Q: The target is the CRISPR-associated endoribonuclease Cas2 from Thermovirga.

Target sequence: MRNKKEINTFIIYDVGQKRVPKVHKVLCSYMFWEQNSVFSGNISKGMLKKILYKLDVIIDTKCDCVYCYSLRYPYTLQVERWGKYSTRYSEIVRL

Starting minibinder: DNYIFLDSYEPAGKASMKKEADHVFTITQPVEDEDGKKYLLTIDFEIDEKTGLPDIKSKQLKKLN

Co-folded model of the target and the binder:
Amino acid sequence: MRNKKEINTFIIYDVGQKRVPKVHKVLCSYMFWEQNSVFSGNISKGMLKKILYKLDVIIDTKCDCVYCYSLRYPYTLQVERWGKYSTRYSEIVRL
Amino acid sequence: DNYIFLDSYEPAGKASMKKEADHVFTITQPVEDEDGKKYLLTIDFEIDEKTGLPDIKSKQLKKLN
């Protein structure tokens, strides 16, 4: 059985040092900390939106960036960006 | 880019990501073929600083025992 509601998701942040502890705390509540600024989890789209909404309150859109990579079957990588690129960017890359 | 037809491999475990250097990352995903043989799919990519898009540098399948 594949979990079609949950998606392998990676979040990578590039945020100012003053905001790192809050971002890290939010991500640790929902995802597995891989290393440094990299988090992973098999999470639903709804949960991802909740996480990103919480991060949006914390980040500084002039200088911070959050990347969300979703690994889907059949093996595509969907990319979303938040922060200093004020327009959310979404692109699908076939692996 | 090595050509690998990934559609014949099913996810077979938790994927993970490792940061190798600034903007350089590796995803690992356990996978399984139609015969039940297991492999580790490794994808190396870099993040384009301007676009944020992943630039796929390599794809490899390593057979697991």
């Amino acid at each position: 059985m594949r979990n079609k509601k949950e998606i392998n998701t990676f979040i990578i942040y590039d945020v100012g040092q003053k905001r790192v502890p809050k971002v890290h705390k939010v991500l640790c509540s929902y995802m597995f900390w891989e290393q440094n600024s990299v988090f992973s989890g098999n999470i639903s789209k709804g949960m991802l939106k909740k996480i990103l909404y919480k991060l949006d309150v914390i980040i500084d859109t002039k200088c911070d960036c959050v990347y969300c990579y979703s690994l889907r079957y059949p093996y595509t990588l969907q990319v979303e960006r938040w922060g200093k690129y004020s327009t959310r960017y979404s692109e699908i890359v076939r692996l | 880019d090595n050509y690998i037809f990934l559609d014949s491999y099913e996810p077979a475990g938790k994927a993970s990501m490792k940061k190798e250097a600034d903007h350089v990352f590796t995803i690992t995903q356990p996978v399984e073929d139609e015969d039940g043989k297991k492999y580790l799919l490794t994808i190396d990519f870099e993040i384009d600083e301007k676009t944020g898009l992943p630039d796929i540098k390599s794809k490899q399948l390593k057979k697991l025992n």

A: All structures and binding effects discussed here are computational predictions, with no experimental measurements behind them.

Q: What does F45→Y do in the binder's third strand?

A: It is predicted to be deleterious. F45 rests against target Y69, whereas the tyrosine variant yields no reliable pose. The added hydroxyl may be hard to accommodate, but there are no trustworthy new contacts to check. The starting design remains the reference, the best so far.

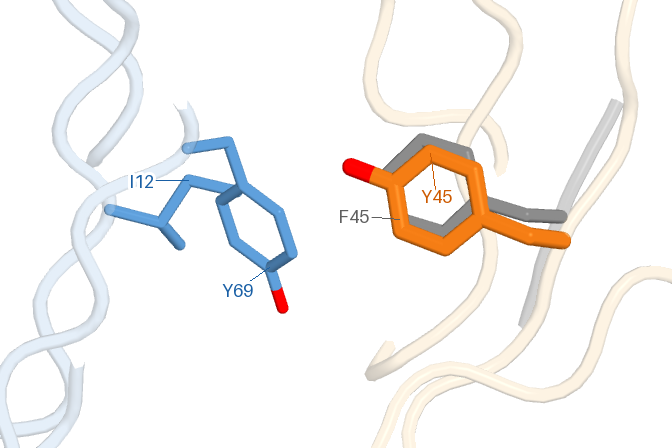
F45→Y with target I12 and Y69, showing the old side chain in gray, the new one in orange and target residues in blue. In every panel, a dashed line is a polar contact in that particular model; the discussion ignores those that don't recur across predictions.

Q: And I43→Q, in the same strand?

A: This swap is expected to reduce affinity. I43 makes a nonpolar contact with target L95, and with glutamine the binder cannot be placed confidently. A polar amide may suit that contact, or the binder's own fold, less well.

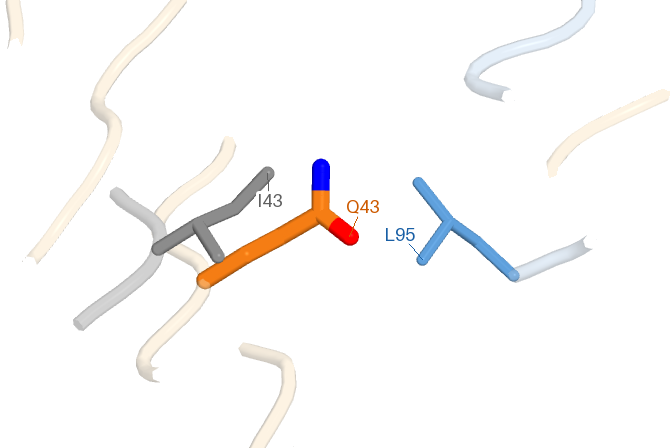
I43→Q beside target L95.

Q: What about I4→L, in the N-terminal loop?

A: It is predicted to be beneficial and becomes the reference. Neither side chain touches the target consistently. Elsewhere, binder E49 gains a backbone hydrogen bond to target Y67 and binder K50 meets target Y85, while binder P54 loses target L77. Any benefit seems indirect.

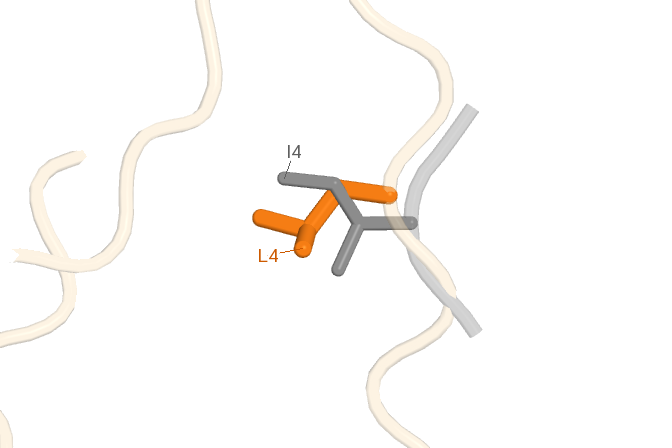
I4→L, with no target residue near enough to draw.

Q: How does E49→Y fare, in the loop after the third strand?

A: The swap is expected to enhance affinity. Tyrosine keeps the backbone hydrogen bond to target Y67 and also packs against that residue, plausibly because a ring offers a broader nonpolar face than glutamate. Binder P11 gains target Y75, while binder F25 loses target V38. The reference is now I4→L + E49→Y.

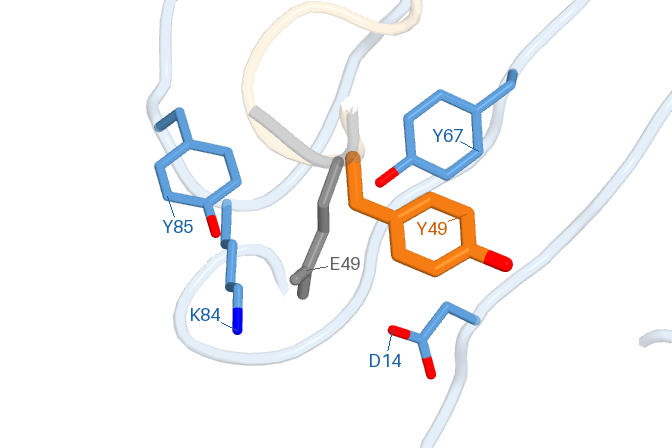
E49→Y with target D14, Y67, K84 and Y85.

Q: What happens with P54→L in the fourth strand?

A: The predicted effect is strongly deleterious. In the reference, proline sits against target L77, V79 and V93. Leucine keeps L77 and V79 but trades V93 for Y69, and binder D7 loses its backbone hydrogen bond to target Y73. Since the site stays hydrophobic, proline's compact shape or backbone restraint may be what matters.

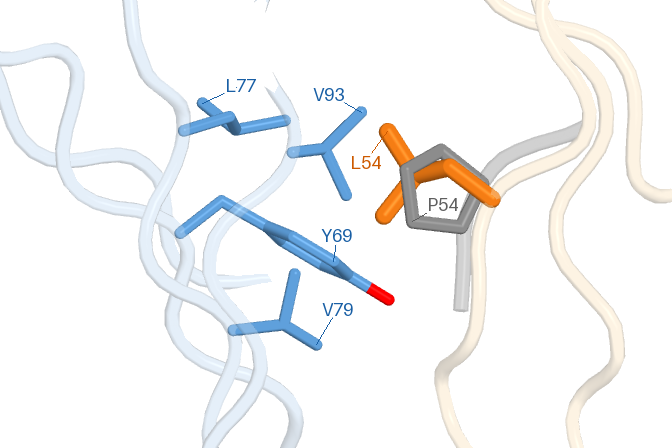
P54→L among target Y69, L77, V79 and V93.

Q: And M17→L in the first strand?

A: It is predicted to be neutral, so methionine stays. Both side chains pack against target F10, I12 and V38, suggesting that this hydrophobic patch accepts either shape at a similar size.

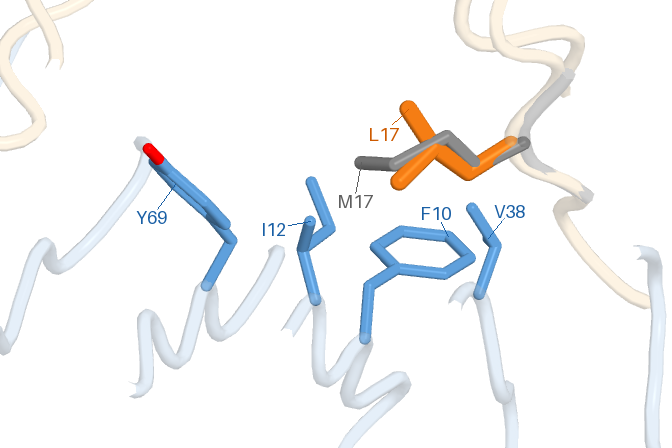
M17→L with target F10, I12, V38 and Y69.

Q: What does Q29→L do in the second strand?

A: Affinity is expected to stay about the same. Glutamine only grazes target N8, L71 and Y75, while leucine settles against L71 and Y75. Binder A15 also gains contacts with target N8 and F10. The extra packing brings no clear advantage, and the reference keeps Q29.

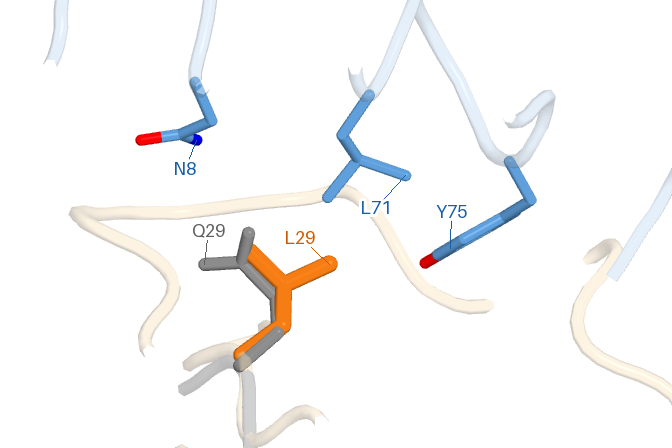
Q29→L with target N8, L71 and Y75.

Q: How about L6→E, in the N-terminal loop?

A: That is predicted to be deleterious. Leucine lies against target Y75, while glutamate finds no lasting partner, probably because a carboxylate is a poor match for the ring's face. Binder D7 also loses its bond to target Y73. Binder F5 reaches target Y75 and binder K14 reaches target F32, apparently without making up the loss.

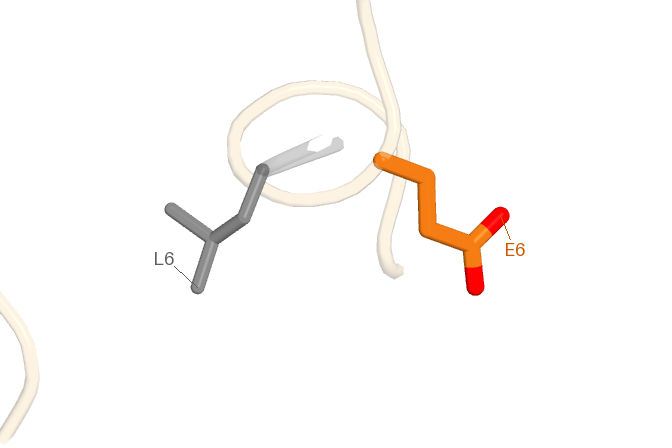
L6→E with the old binder overlaid on the new pose and no target residue within drawing range.

Q: What comes of K19→S in the first strand?

A: Serine is expected to reduce affinity, although it preserves lysine's backbone hydrogen bond to target Q35. The differences lie elsewhere: binder D7 loses its bond to target Y73, E10 its packing there, and P11 its contact with target Y75, while binder Q29 gains a hydrogen bond to Y73. The local contacts do not explain the outcome.

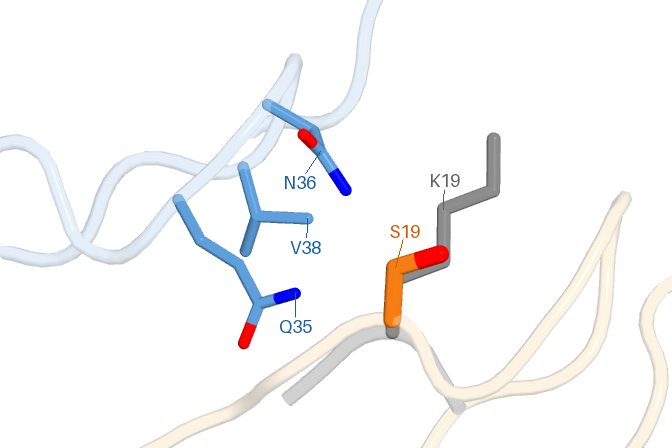
K19→S with target Q35, N36 and V38.

Q: And N2→Y, near the binder's N-terminus?

A: The prediction is neutral, and the swap is not kept. Neither residue holds a steady target contact. Binder Q29 engages target Y73, while binder D7, E10 and P11 lose the same contacts as with K19→S. Those losses alone therefore seem a poor guide to the outcome.

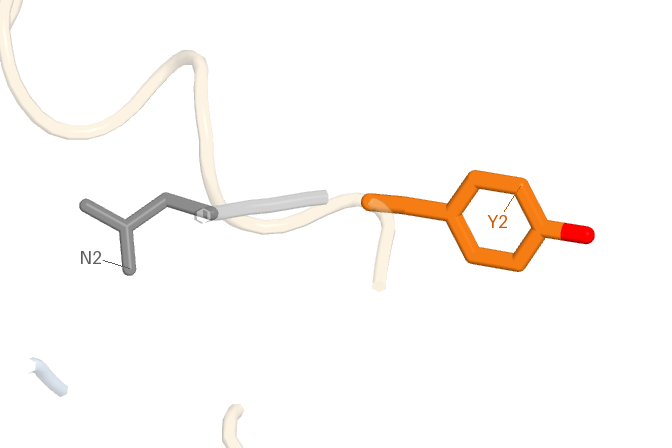
N2→Y with the old binder superimposed on the new pose and no target residue close enough to show.

Q: What about K18→Y in the first strand?

A: A large reduction in affinity is expected. Lysine just brushes target Q35, whereas tyrosine packs against target K4 and the binder shifts. Binder K14 forms a salt bridge with target E6, and binder M17 makes a backbone hydrogen bond with target I7. However, M17 leaves target I12, and binder D7 and E10 lose contacts with target Y73. The ring may favor a placement that covers the hydrophobic patch less well.

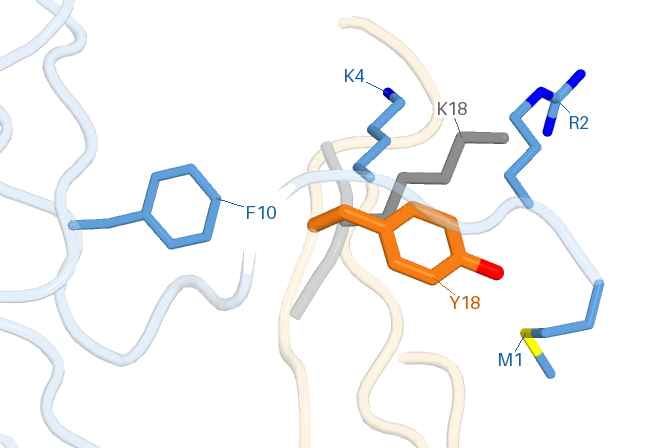
K18→Y with target M1, R2, K4 and F10, the old binder laid over the new pose.

Q: How does M17→A compare with the reference?

A: It is predicted to be deleterious. Of methionine's partners, target F10, I12 and V38, alanine reaches only F10. Binder P11 also loses target Y75. Together with the neutral leucine variant, this suggests that position 17 needs enough hydrophobic bulk to span the patch.

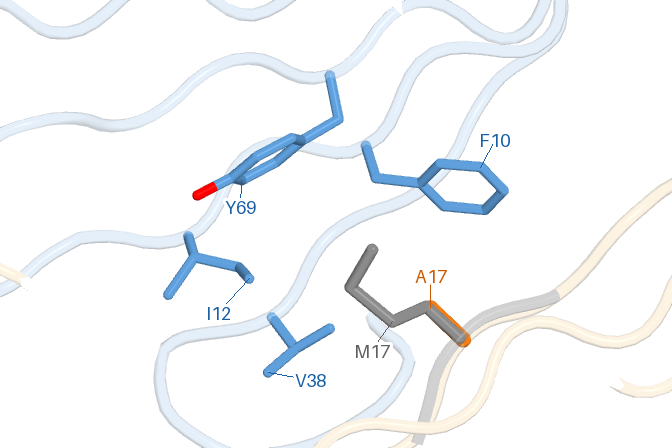
M17→A with target F10, I12, V38 and Y69.

Q: What does K19→T do?

A: Threonine is predicted to be strongly deleterious. It retains the backbone bond to target Q35 and even adds packing there, but binder D7 loses its bond to target Y73 and binder I27 loses target L77. Since serine also fares poorly, lysine's length or charge may matter in a way the contacts do not reveal.

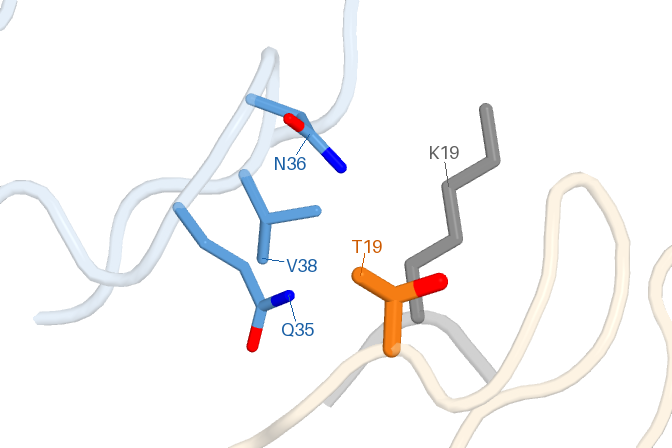
K19→T with target Q35, N36 and V38.

Q: And T51→Q, in the loop before the fourth strand?

A: Affinity is expected to fall. Threonine makes only glancing contact with target V79, R81 and Y89, and glutamine does likewise with Y67, R81 and Y89. That small difference explains little, though threonine may better support the loop's shape.

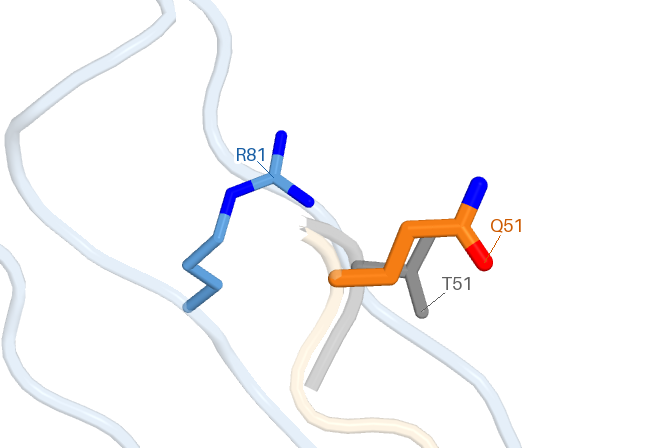
T51→Q beside target R81.

Q: How does Q29→Y fare?

A: It is predicted to be neutral, so glutamine remains. In place of glutamine's light contacts, tyrosine packs against target L71 and Y75 and hydrogen-bonds to the backbone of target P74. Binder P11 and A15 gain contacts too, but binder D7, I27 and P54 lose theirs with target Y73, L77 and V79, respectively. As with leucine, a fuller local fit brings no predicted gain.

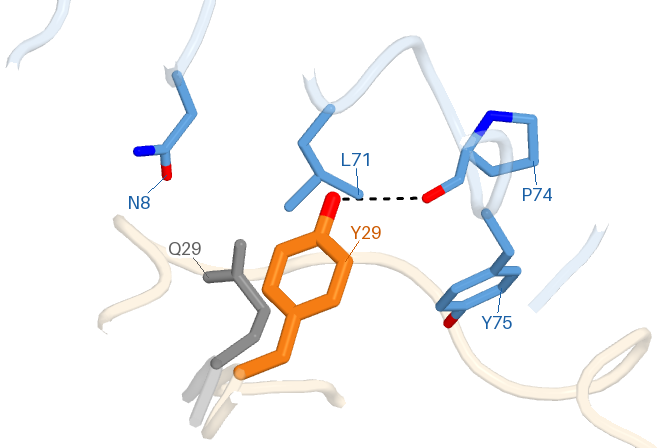
Q29→Y with target N8, L71, P74 and Y75.

Q: What about F25→M in the second strand?

A: The swap is expected to reduce affinity sharply. Both residues contact target I12, though binder Y49 stops packing against target Y67. The local contacts hardly account for so large an effect. The rigid ring may fill the space better, or brace the binder's sheet, in a way flexible methionine cannot.

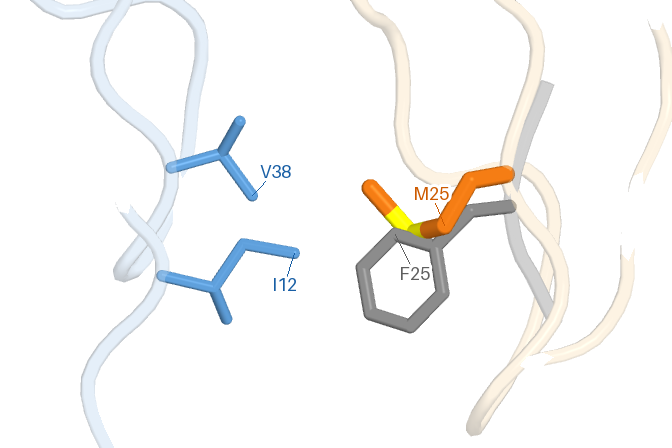
F25→M with target I12 and V38.

Q: What happens with L53→E in the fourth strand?

A: It is predicted to be strongly beneficial and becomes the reference. Leucine packs against target Y89 and E91, while glutamate merely skims target V79. Binder D7, K14 and A15 gain packing on target P74, F32 and F10, respectively. Meanwhile, binder I43 and I56 leave target L95, and binder P54 leaves target V93. Glutamate forms no salt bridge to explain the gain. Releasing the target's C-terminal stretch may instead let the binder sit better elsewhere.

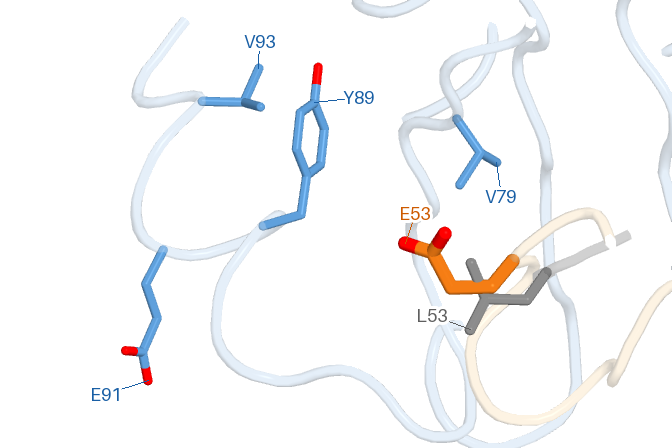
L53→E with target V79, Y89, E91 and V93.

Q: Which design is best overall?

A: It carries I4→L + E49→Y + L53→E. Its interface is modelled with confidence, and it is expected to bind much more strongly than the starting design.

Final sequence: DNYLFLDSYEPAGKASMKKEADHVFTITQPVEDEDGKKYLLTIDFEIDYKTGEPDIKSKQLKKLN

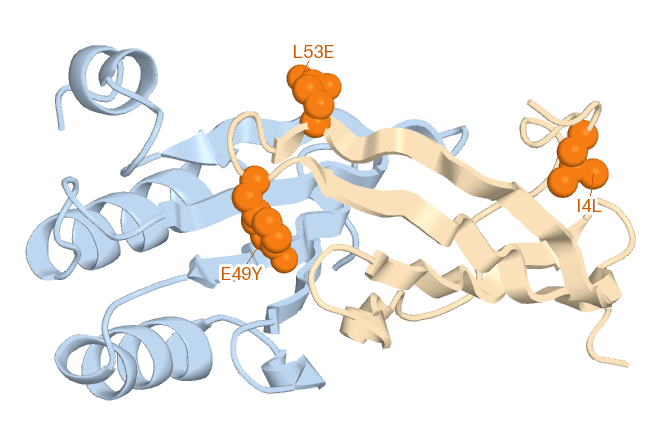
The final complex, with the target in pale blue, the binder in pale orange and the side chains that differ from the start as orange spheres.

Q: What does this target want from a binder?

A: The predictions favor hydrophobic coverage of its strands. Target F10, I12 and V38 suit methionine or leucine at binder position 17, with phenylalanine at 25 beside I12. Target Y69, L77 and V79 suit proline at 54, and target Y67 suits tyrosine at 49. Around target Y75, leucine at binder position 6 is favored, with P11, V31 and L41 also packing there. The models prefer phenylalanine at 45 and isoleucine at 43 as well, although those comparisons come from the starting design.

Polar contacts surround this packing. Binder K19 makes a backbone hydrogen bond to target Q35, and the stretch from binder Y49 to G52 makes others to target Y67, Y69 and R81. Lysine at 18 and 19 and threonine at 51 are preferred over the alternatives tried. Glutamate at 53 and leucine at 4 are favored despite little or no direct contact, while positions 2 and 29 tolerate the swaps tried.

The predictions argue against shrinking position 17, putting glutamate at 6, replacing F25 with methionine or P54 with leucine, and placing tyrosine at 18. They also caution against counting on added contacts, since a swap that touches more of the target can leave predicted affinity unchanged or lower.